User: The target is a peptidase inhibitor family I36 protein from Pseudonocardiaceae.

Target sequence: MKPVRRFSAALLSLFAFSLMVVANPPSAQAQGSCPSGSYCIWVDVNFVWPYCWWPGDDGTYWNDWCSSNGGNEHLAADAATSYHNNGVPAEFDAIRSFREEWYGGSTLTWYAARGARVGWVGASANDDAESHYWYNG

Starting minibinder: RKYKLTKEEYKEVLLSIKFWIERVMEAKKNRDKKGMKEAMKELDEILEEYPEFLKLIAKPYKKLKRYAQ

Backbone model:
């Protein structure tokens, strides 16, 4: 018997690794990369830099500065135009986003189920988000 | 006419902007209307002198003005 079977197993492993590599995009240019397990917002439509990400809750965006491609920062408060809930499956894996710090305001700017990826939040909600927490959706 | 900042000058201006934004928000939390107006005046002066930084805070800057009103 030949050890050719190791090639078949290696080929399947390489295919699995290739899929994993595609699922973990590099530092983004136009669309930004949202880390697994994080909630991400972008200043521009369609996931264009600058952007912020959080693995947890954030009670105020007024002291958060979103990363730019190459170093220029943007204040996170009232800047979100697109978002991606890239949370992992969990009991608290949805996002409640709020128009005021410390979860304030009479209504959410939006609710983002796990996996939601929205390129434009709409004119009425755009540039309103100032806090979020993870929610049992 | 624009005057180009050095990298070091850019960082210092940005740090000043961050400082005064946080002072406005601290004053708002404390219901310190006078402190809010004073911090807002400082921020306005920075952005008047360095208008290229407005794009980093454009929309939240309008909300800050409303708070300090």
């Amino acid at each position: 018997m030949k050890p050719v079977r190791r090639f078949s197993a290696a080929l399947l492993s390489l295919f699995a690794f290739s899929l994993m590599v595609v699922a973990n995009p590099p530092s983004a240019q136009a669309q930004g990369s949202c880390p697994s397990g994080s909630y991400c917002i972008w200043v521009d439509v369609n996931f264009v830099w600058p952007y912020c990400w959080w693995p947890g809750d954030d009670g105020t965006y007024w002291n958060d500065w979103c990363s730019s491609n190459g170093g220029n920062e943007h204040l996170a408060a009232d800047a979100a135009t697109s978002y991606h809930n890239n949370g992992v499956p969990a009991e608290f894996d949805a996002i409640r986003s709020f128009r005021e710090e410390w979860y304030g305001g009479s209504t959410l700017t939006w609710y983002a189920a796990r996996g939601a990826r929205v390129g434009w939040v709409g004119a009425s909600a755009n540039d309103d988000a100032e806090s979020h927490y993870w929610y049992n959706g | 006419r624009k005057y180009k900042l050095t990298k070091e000058e850019y960082k210092e201006v940005l740090l000043s902007i961050k400082f005064w934004i946080e002072r406005v928000m601290e004053a708002k939390k404390n219901r310190d209307k006078k402190g809010m107006k004073e911090a807002m005046k400082e921020l306005d002066e920075i952005l008047e002198e360095y208008p290229e930084f407005l794009k980093l805070i454009a929309k939240p800057y309008k909300k800050l003005k409303r708070y300090a009103q």

Model: All structures and binding changes here are computed by a model, not measured.

User: What does I21V in the binder's first helix do in round one?

Model: Predicted affinity stays about level, so the starting design remains the incumbent. I21 rests against target W65, whereas the shorter valine only grazes target W62 and L75.

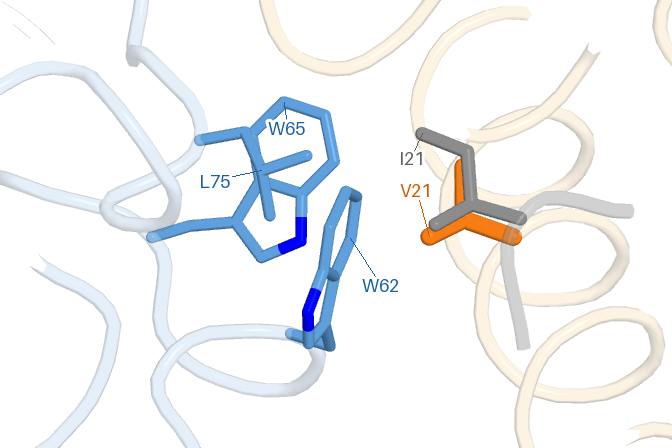
I21V is shown near target W62, W65 and L75, with the old side chain gray, the new one orange and target residues blue. In every panel, a dashed line is a polar contact in that particular model; the text counts only contacts that most of the models share.

User: What about L14K with P60K?

Model: Predicted affinity decreases sharply. Binder L14 lies against target W65, and P60, in helix 3, against target W62, L75 and D78. Charge may suit these largely nonpolar contacts poorly, but the variant cannot be placed reliably.

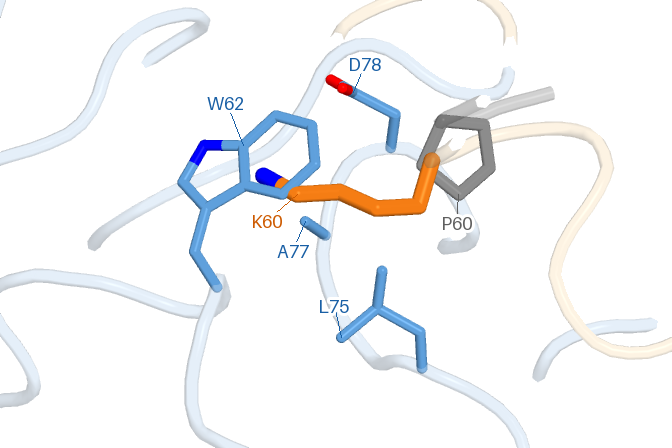
P60K is overlaid on the earlier pose, beside target W62, L75 and D78.

User: And K18Y?

Model: There is a large decrease in predicted affinity. K18, in helix 1, touches target W65 and forms a salt bridge with target E73. Tyrosine cannot supply that charge and may be too bulky, though its placement is uncertain.

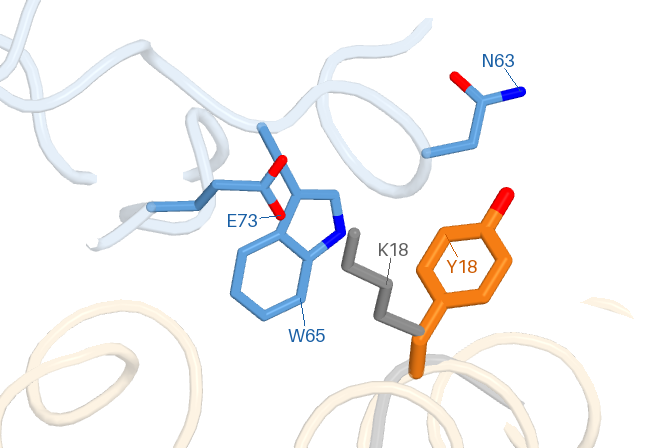
K18Y is superimposed on the earlier pose near target N63, W65 and E73.

User: How do Y10F and P60I fare together?

Model: They decrease predicted affinity steeply, leaving no dependable pose. Phenylalanine lacks the hydroxyl for Y10's hydrogen bond to target N72, while isoleucine puts a branched chain where proline meets target W62. Neither can be blamed separately.

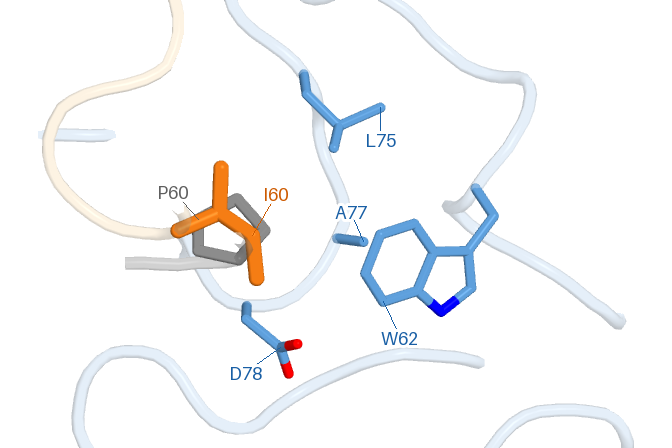
P60I appears with target W62, L75, A77 and D78.

User: What does L14K do alone?

Model: Predicted affinity decreases. Lysine trades leucine's contact with target W65 for a salt bridge to target E73. The binder shifts, and its K59 gains hydrogen bonds to the target backbone at V43 and A79. These gains apparently fail to repay the lost nonpolar packing.

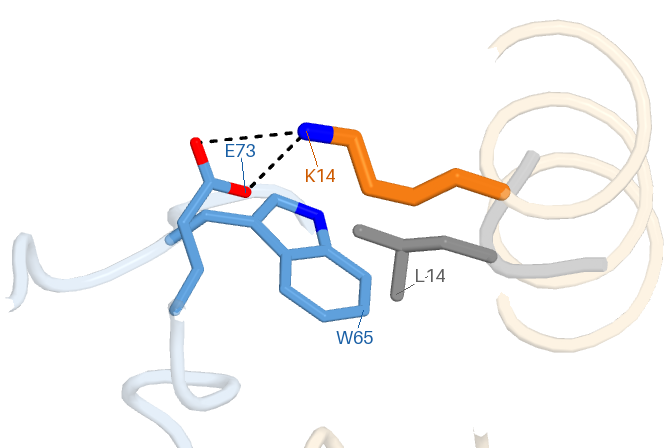
L14K is drawn beside target W65 and E73.

User: And L14R with L56F?

Model: Predicted affinity decreases greatly. In the incumbent, L14 meets target W65, and the L56 backbone hydrogen-bonds to target H74 and L75. Charge at position 14 may again hurt, but without a trustworthy pose the cause stays open.

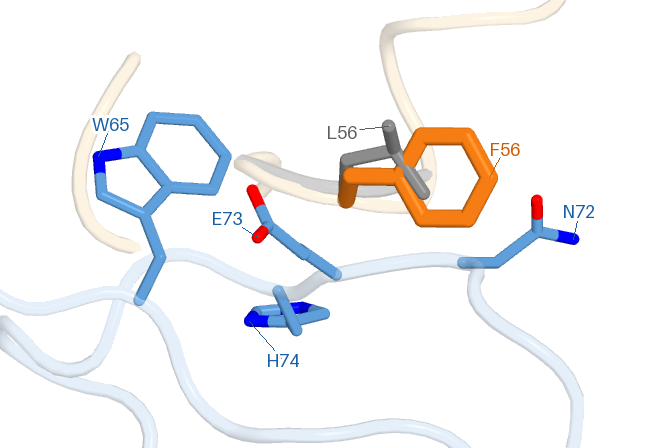
L56F is laid over the earlier pose near target W65, N72, E73 and H74.

User: What happens with P60A?

Model: On this incumbent, predicted affinity decreases sharply, and no clear binding arrangement emerges. Alanine offers less surface than proline to target W62, L75 and D78, a loss this version of the binder may be unable to absorb.

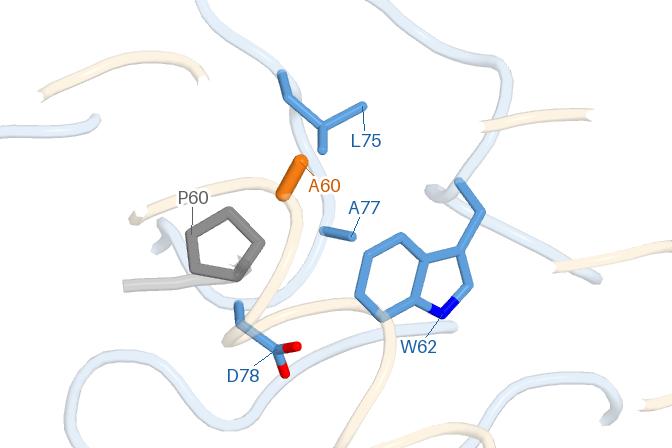
P60A is overlaid on the earlier pose among target W62, L75 and D78.

User: What about A58D?

Model: Predicted affinity increases, making this the new incumbent. A58, in helix 3, has no consistent target partner, while aspartate just brushes target H74. A favorable polar interaction is plausible, though so light a contact explains little.

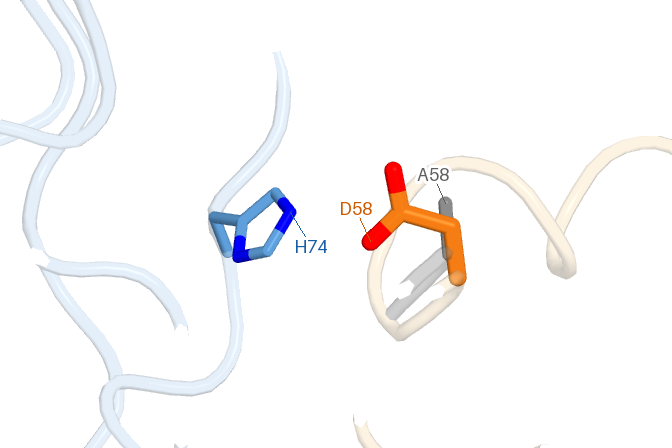
A58D is shown with target H74.

User: How about M25H with I57Y?

Model: The pair brings a large decrease in predicted affinity. Binder M25 sits against target W62, and binder I57 against target W65 and L75. More polar, rigid rings may fit this hydrophobic patch badly, but there is no reliable pose to check.

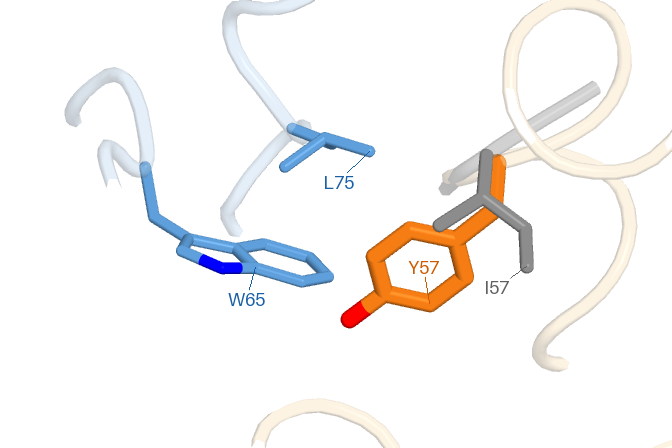
I57Y is superimposed on the earlier pose beside target W65 and L75.

User: And K55E?

Model: Predicted affinity is essentially unchanged, and the incumbent keeps K55. Both residues hydrogen-bond to target H74 through their backbone, which probably explains why reversing the side chain's charge matters little.

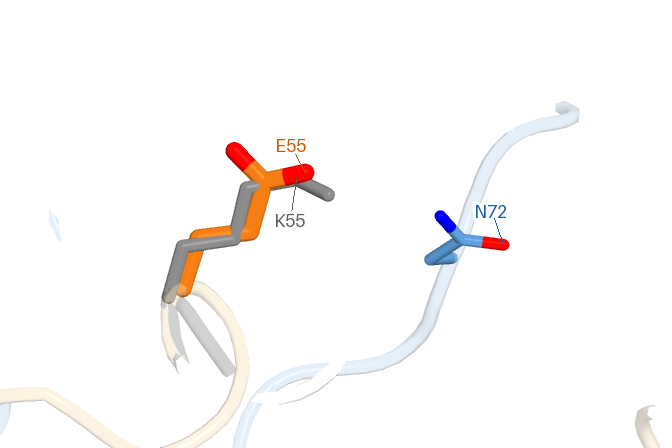
K55E appears near target N72.

User: What does I21Y do?

Model: It leaves predicted affinity about the same, so I21 stays. Tyrosine retains the contact with target W65, adds W62 and L75, and hydrogen-bonds to the W62 backbone. However, the pose shifts, separating binder L14 from target W65 and binder E22 from target N63. Gains and losses may cancel.

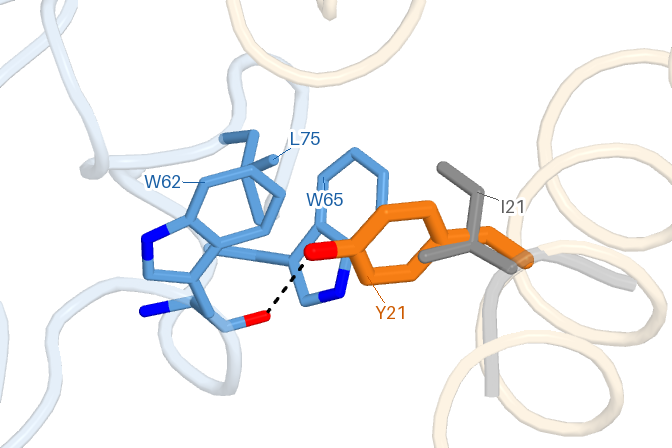
I21Y is shown with target W62, W65 and L75, the old binder overlaid on the new pose.

User: What about K18R with L56D?

Model: Predicted affinity decreases markedly. Arginine still touches target W65 but loses the salt bridge to target E73. Aspartate preserves the backbone bonds of binder position 56 and adds a hydrogen bond to target N72. Losing the bridge while adding negative charge near E73 could be costly, although this round cannot separate the two.

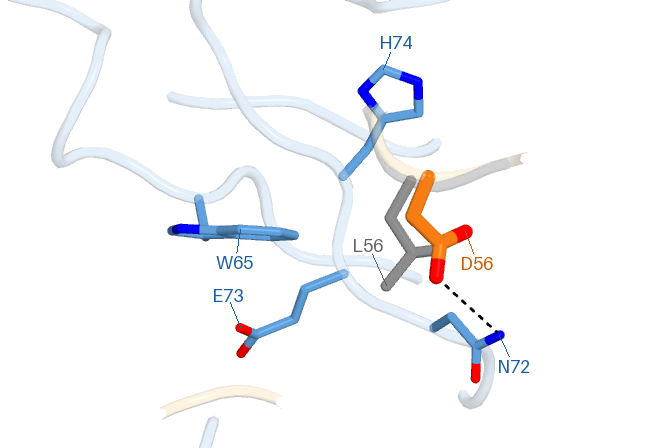
L56D is drawn near target N72, E73 and H74, with the old binder laid onto the new pose.

User: And P60R?

Model: A steep decrease in predicted affinity follows. Proline nestles among target W62, L75, A77 and D78, while the arginine variant has no convincing placement. As with lysine and isoleucine, the side chain may simply be too large.

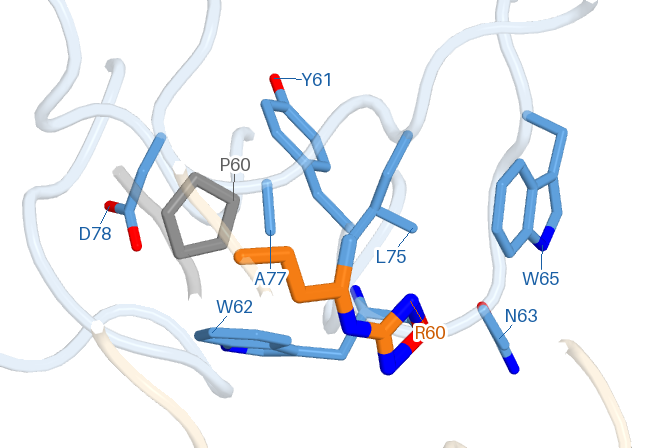
P60R appears amid target W62, W65, L75 and D78.

User: How does K29R fare?

Model: Predicted affinity increases, and R29 joins D58 in the incumbent. Lysine at this helix 1 position has no lasting target contact, but arginine forms a salt bridge with target E101, perhaps helped by its reach and broad charged tip. Binder K63 also gains packing against target D78.

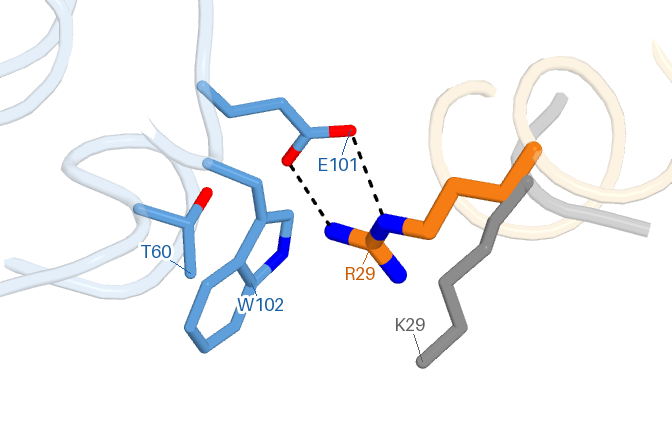
K29R is shown beside target T60, E101 and W102.

User: What happens with L56K?

Model: Predicted affinity hardly moves, so the incumbent stands. Lysine keeps the backbone bonds to target H74 and L75, and swaps packing against target N72 for a salt bridge with E73. Binder K18 loses its own bridge to E73, suggesting one pairing merely displaces another.

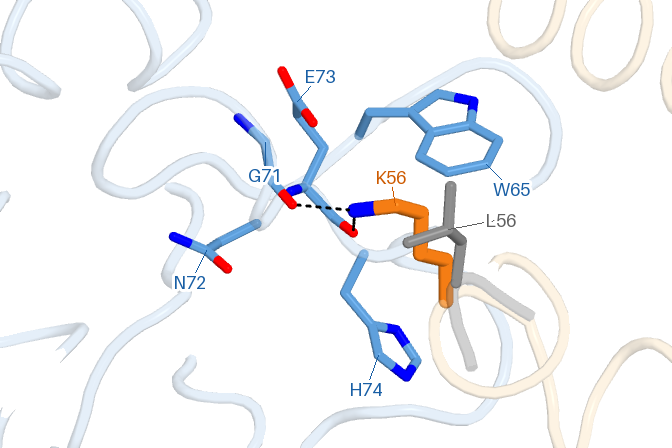
L56K is drawn with target N72, E73 and H74.

User: And Y10D?

Model: No real change in predicted affinity results, and Y10 is retained. Aspartate also hydrogen-bonds to target N72, so the aromatic ring seems dispensable.

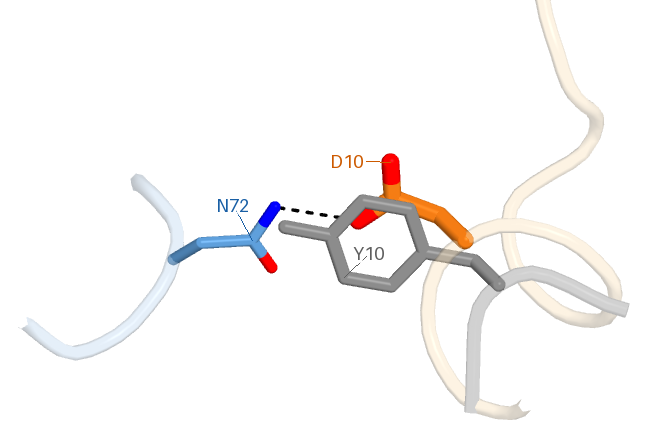
Y10D appears next to target N72.

User: What about K37R with P60A?

Model: Together they increase predicted affinity, and both replacements enter the incumbent. Position 37, in helix 2, has no stable target contact before or after. Alanine keeps proline's contact with target W62 but gives up L75 and A77, and binder K63 loses its hydrogen bond to the backbone of target R99. These contacts do not explain the gain. P60A alone is very costly in the starting design, so D58, R29 or R37 may change what that position tolerates.

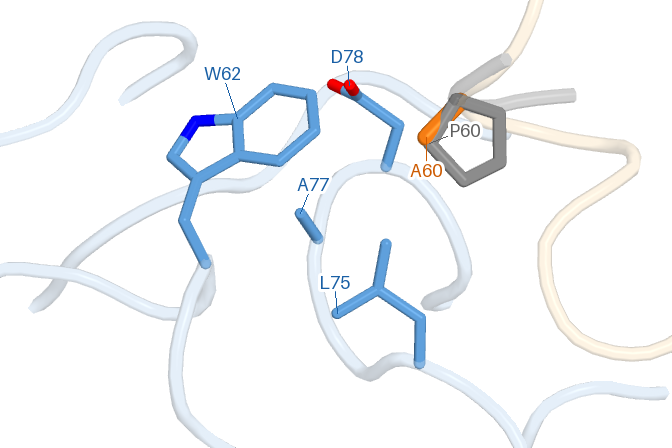
P60A is shown with target W62, L75, A77 and D78, the old binder superimposed on the new pose.

User: Which design is best overall?

Model: The one carrying K29R, K37R, A58D and P60A, whose predicted affinity is far above that of the start.

Its sequence is: RKYKLTKEEYKEVLLSIKFWIERVMEAKRNRDKKGMREAMKELDEILEEYPEFLKLIDKAYKKLKRYAQ

In its confidently modelled interface, binder D58 hydrogen-bonds to target H74, and binder K59 forms a salt bridge with target D127.

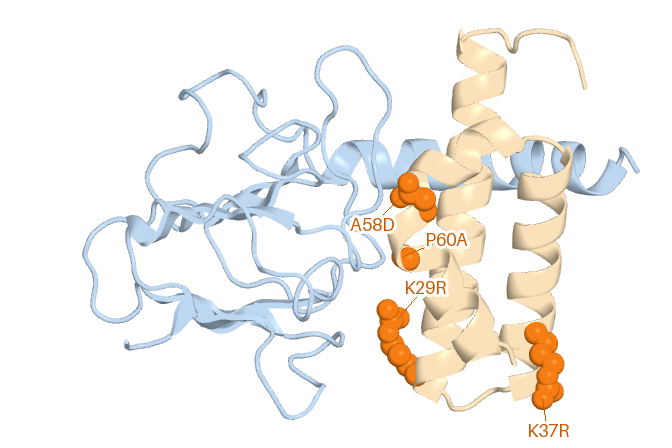
The final complex shows the target in pale blue, the binder in pale orange and the changed side chains as orange spheres.

User: What does this target want from a binder?

Model: The predictions favor nonpolar side chains over the target's W62, W65 and L75, supplied by binder L14, I21, M25, I57 and L64. Around that patch, they favor positive residues facing target acids: K18 with E73, R29 with E101, K59 with D127, and K63 with D78 and E130. Target H74 is held by binder D58 and the backbone at positions 55 and 56.

Some binder positions are flexible: 21 accepts valine or tyrosine, 55 either charge, and 10 tyrosine or aspartate as a partner for target N72. Position 60 appears to need a small residue, with alanine favored only alongside the other retained replacements.

The predictions disfavor lysine at 14, tyrosine at 18 and large side chains at 60. They also disfavor M25H with I57Y, L14R with L56F, and K18R with L56D, though that evidence applies only to the pairs.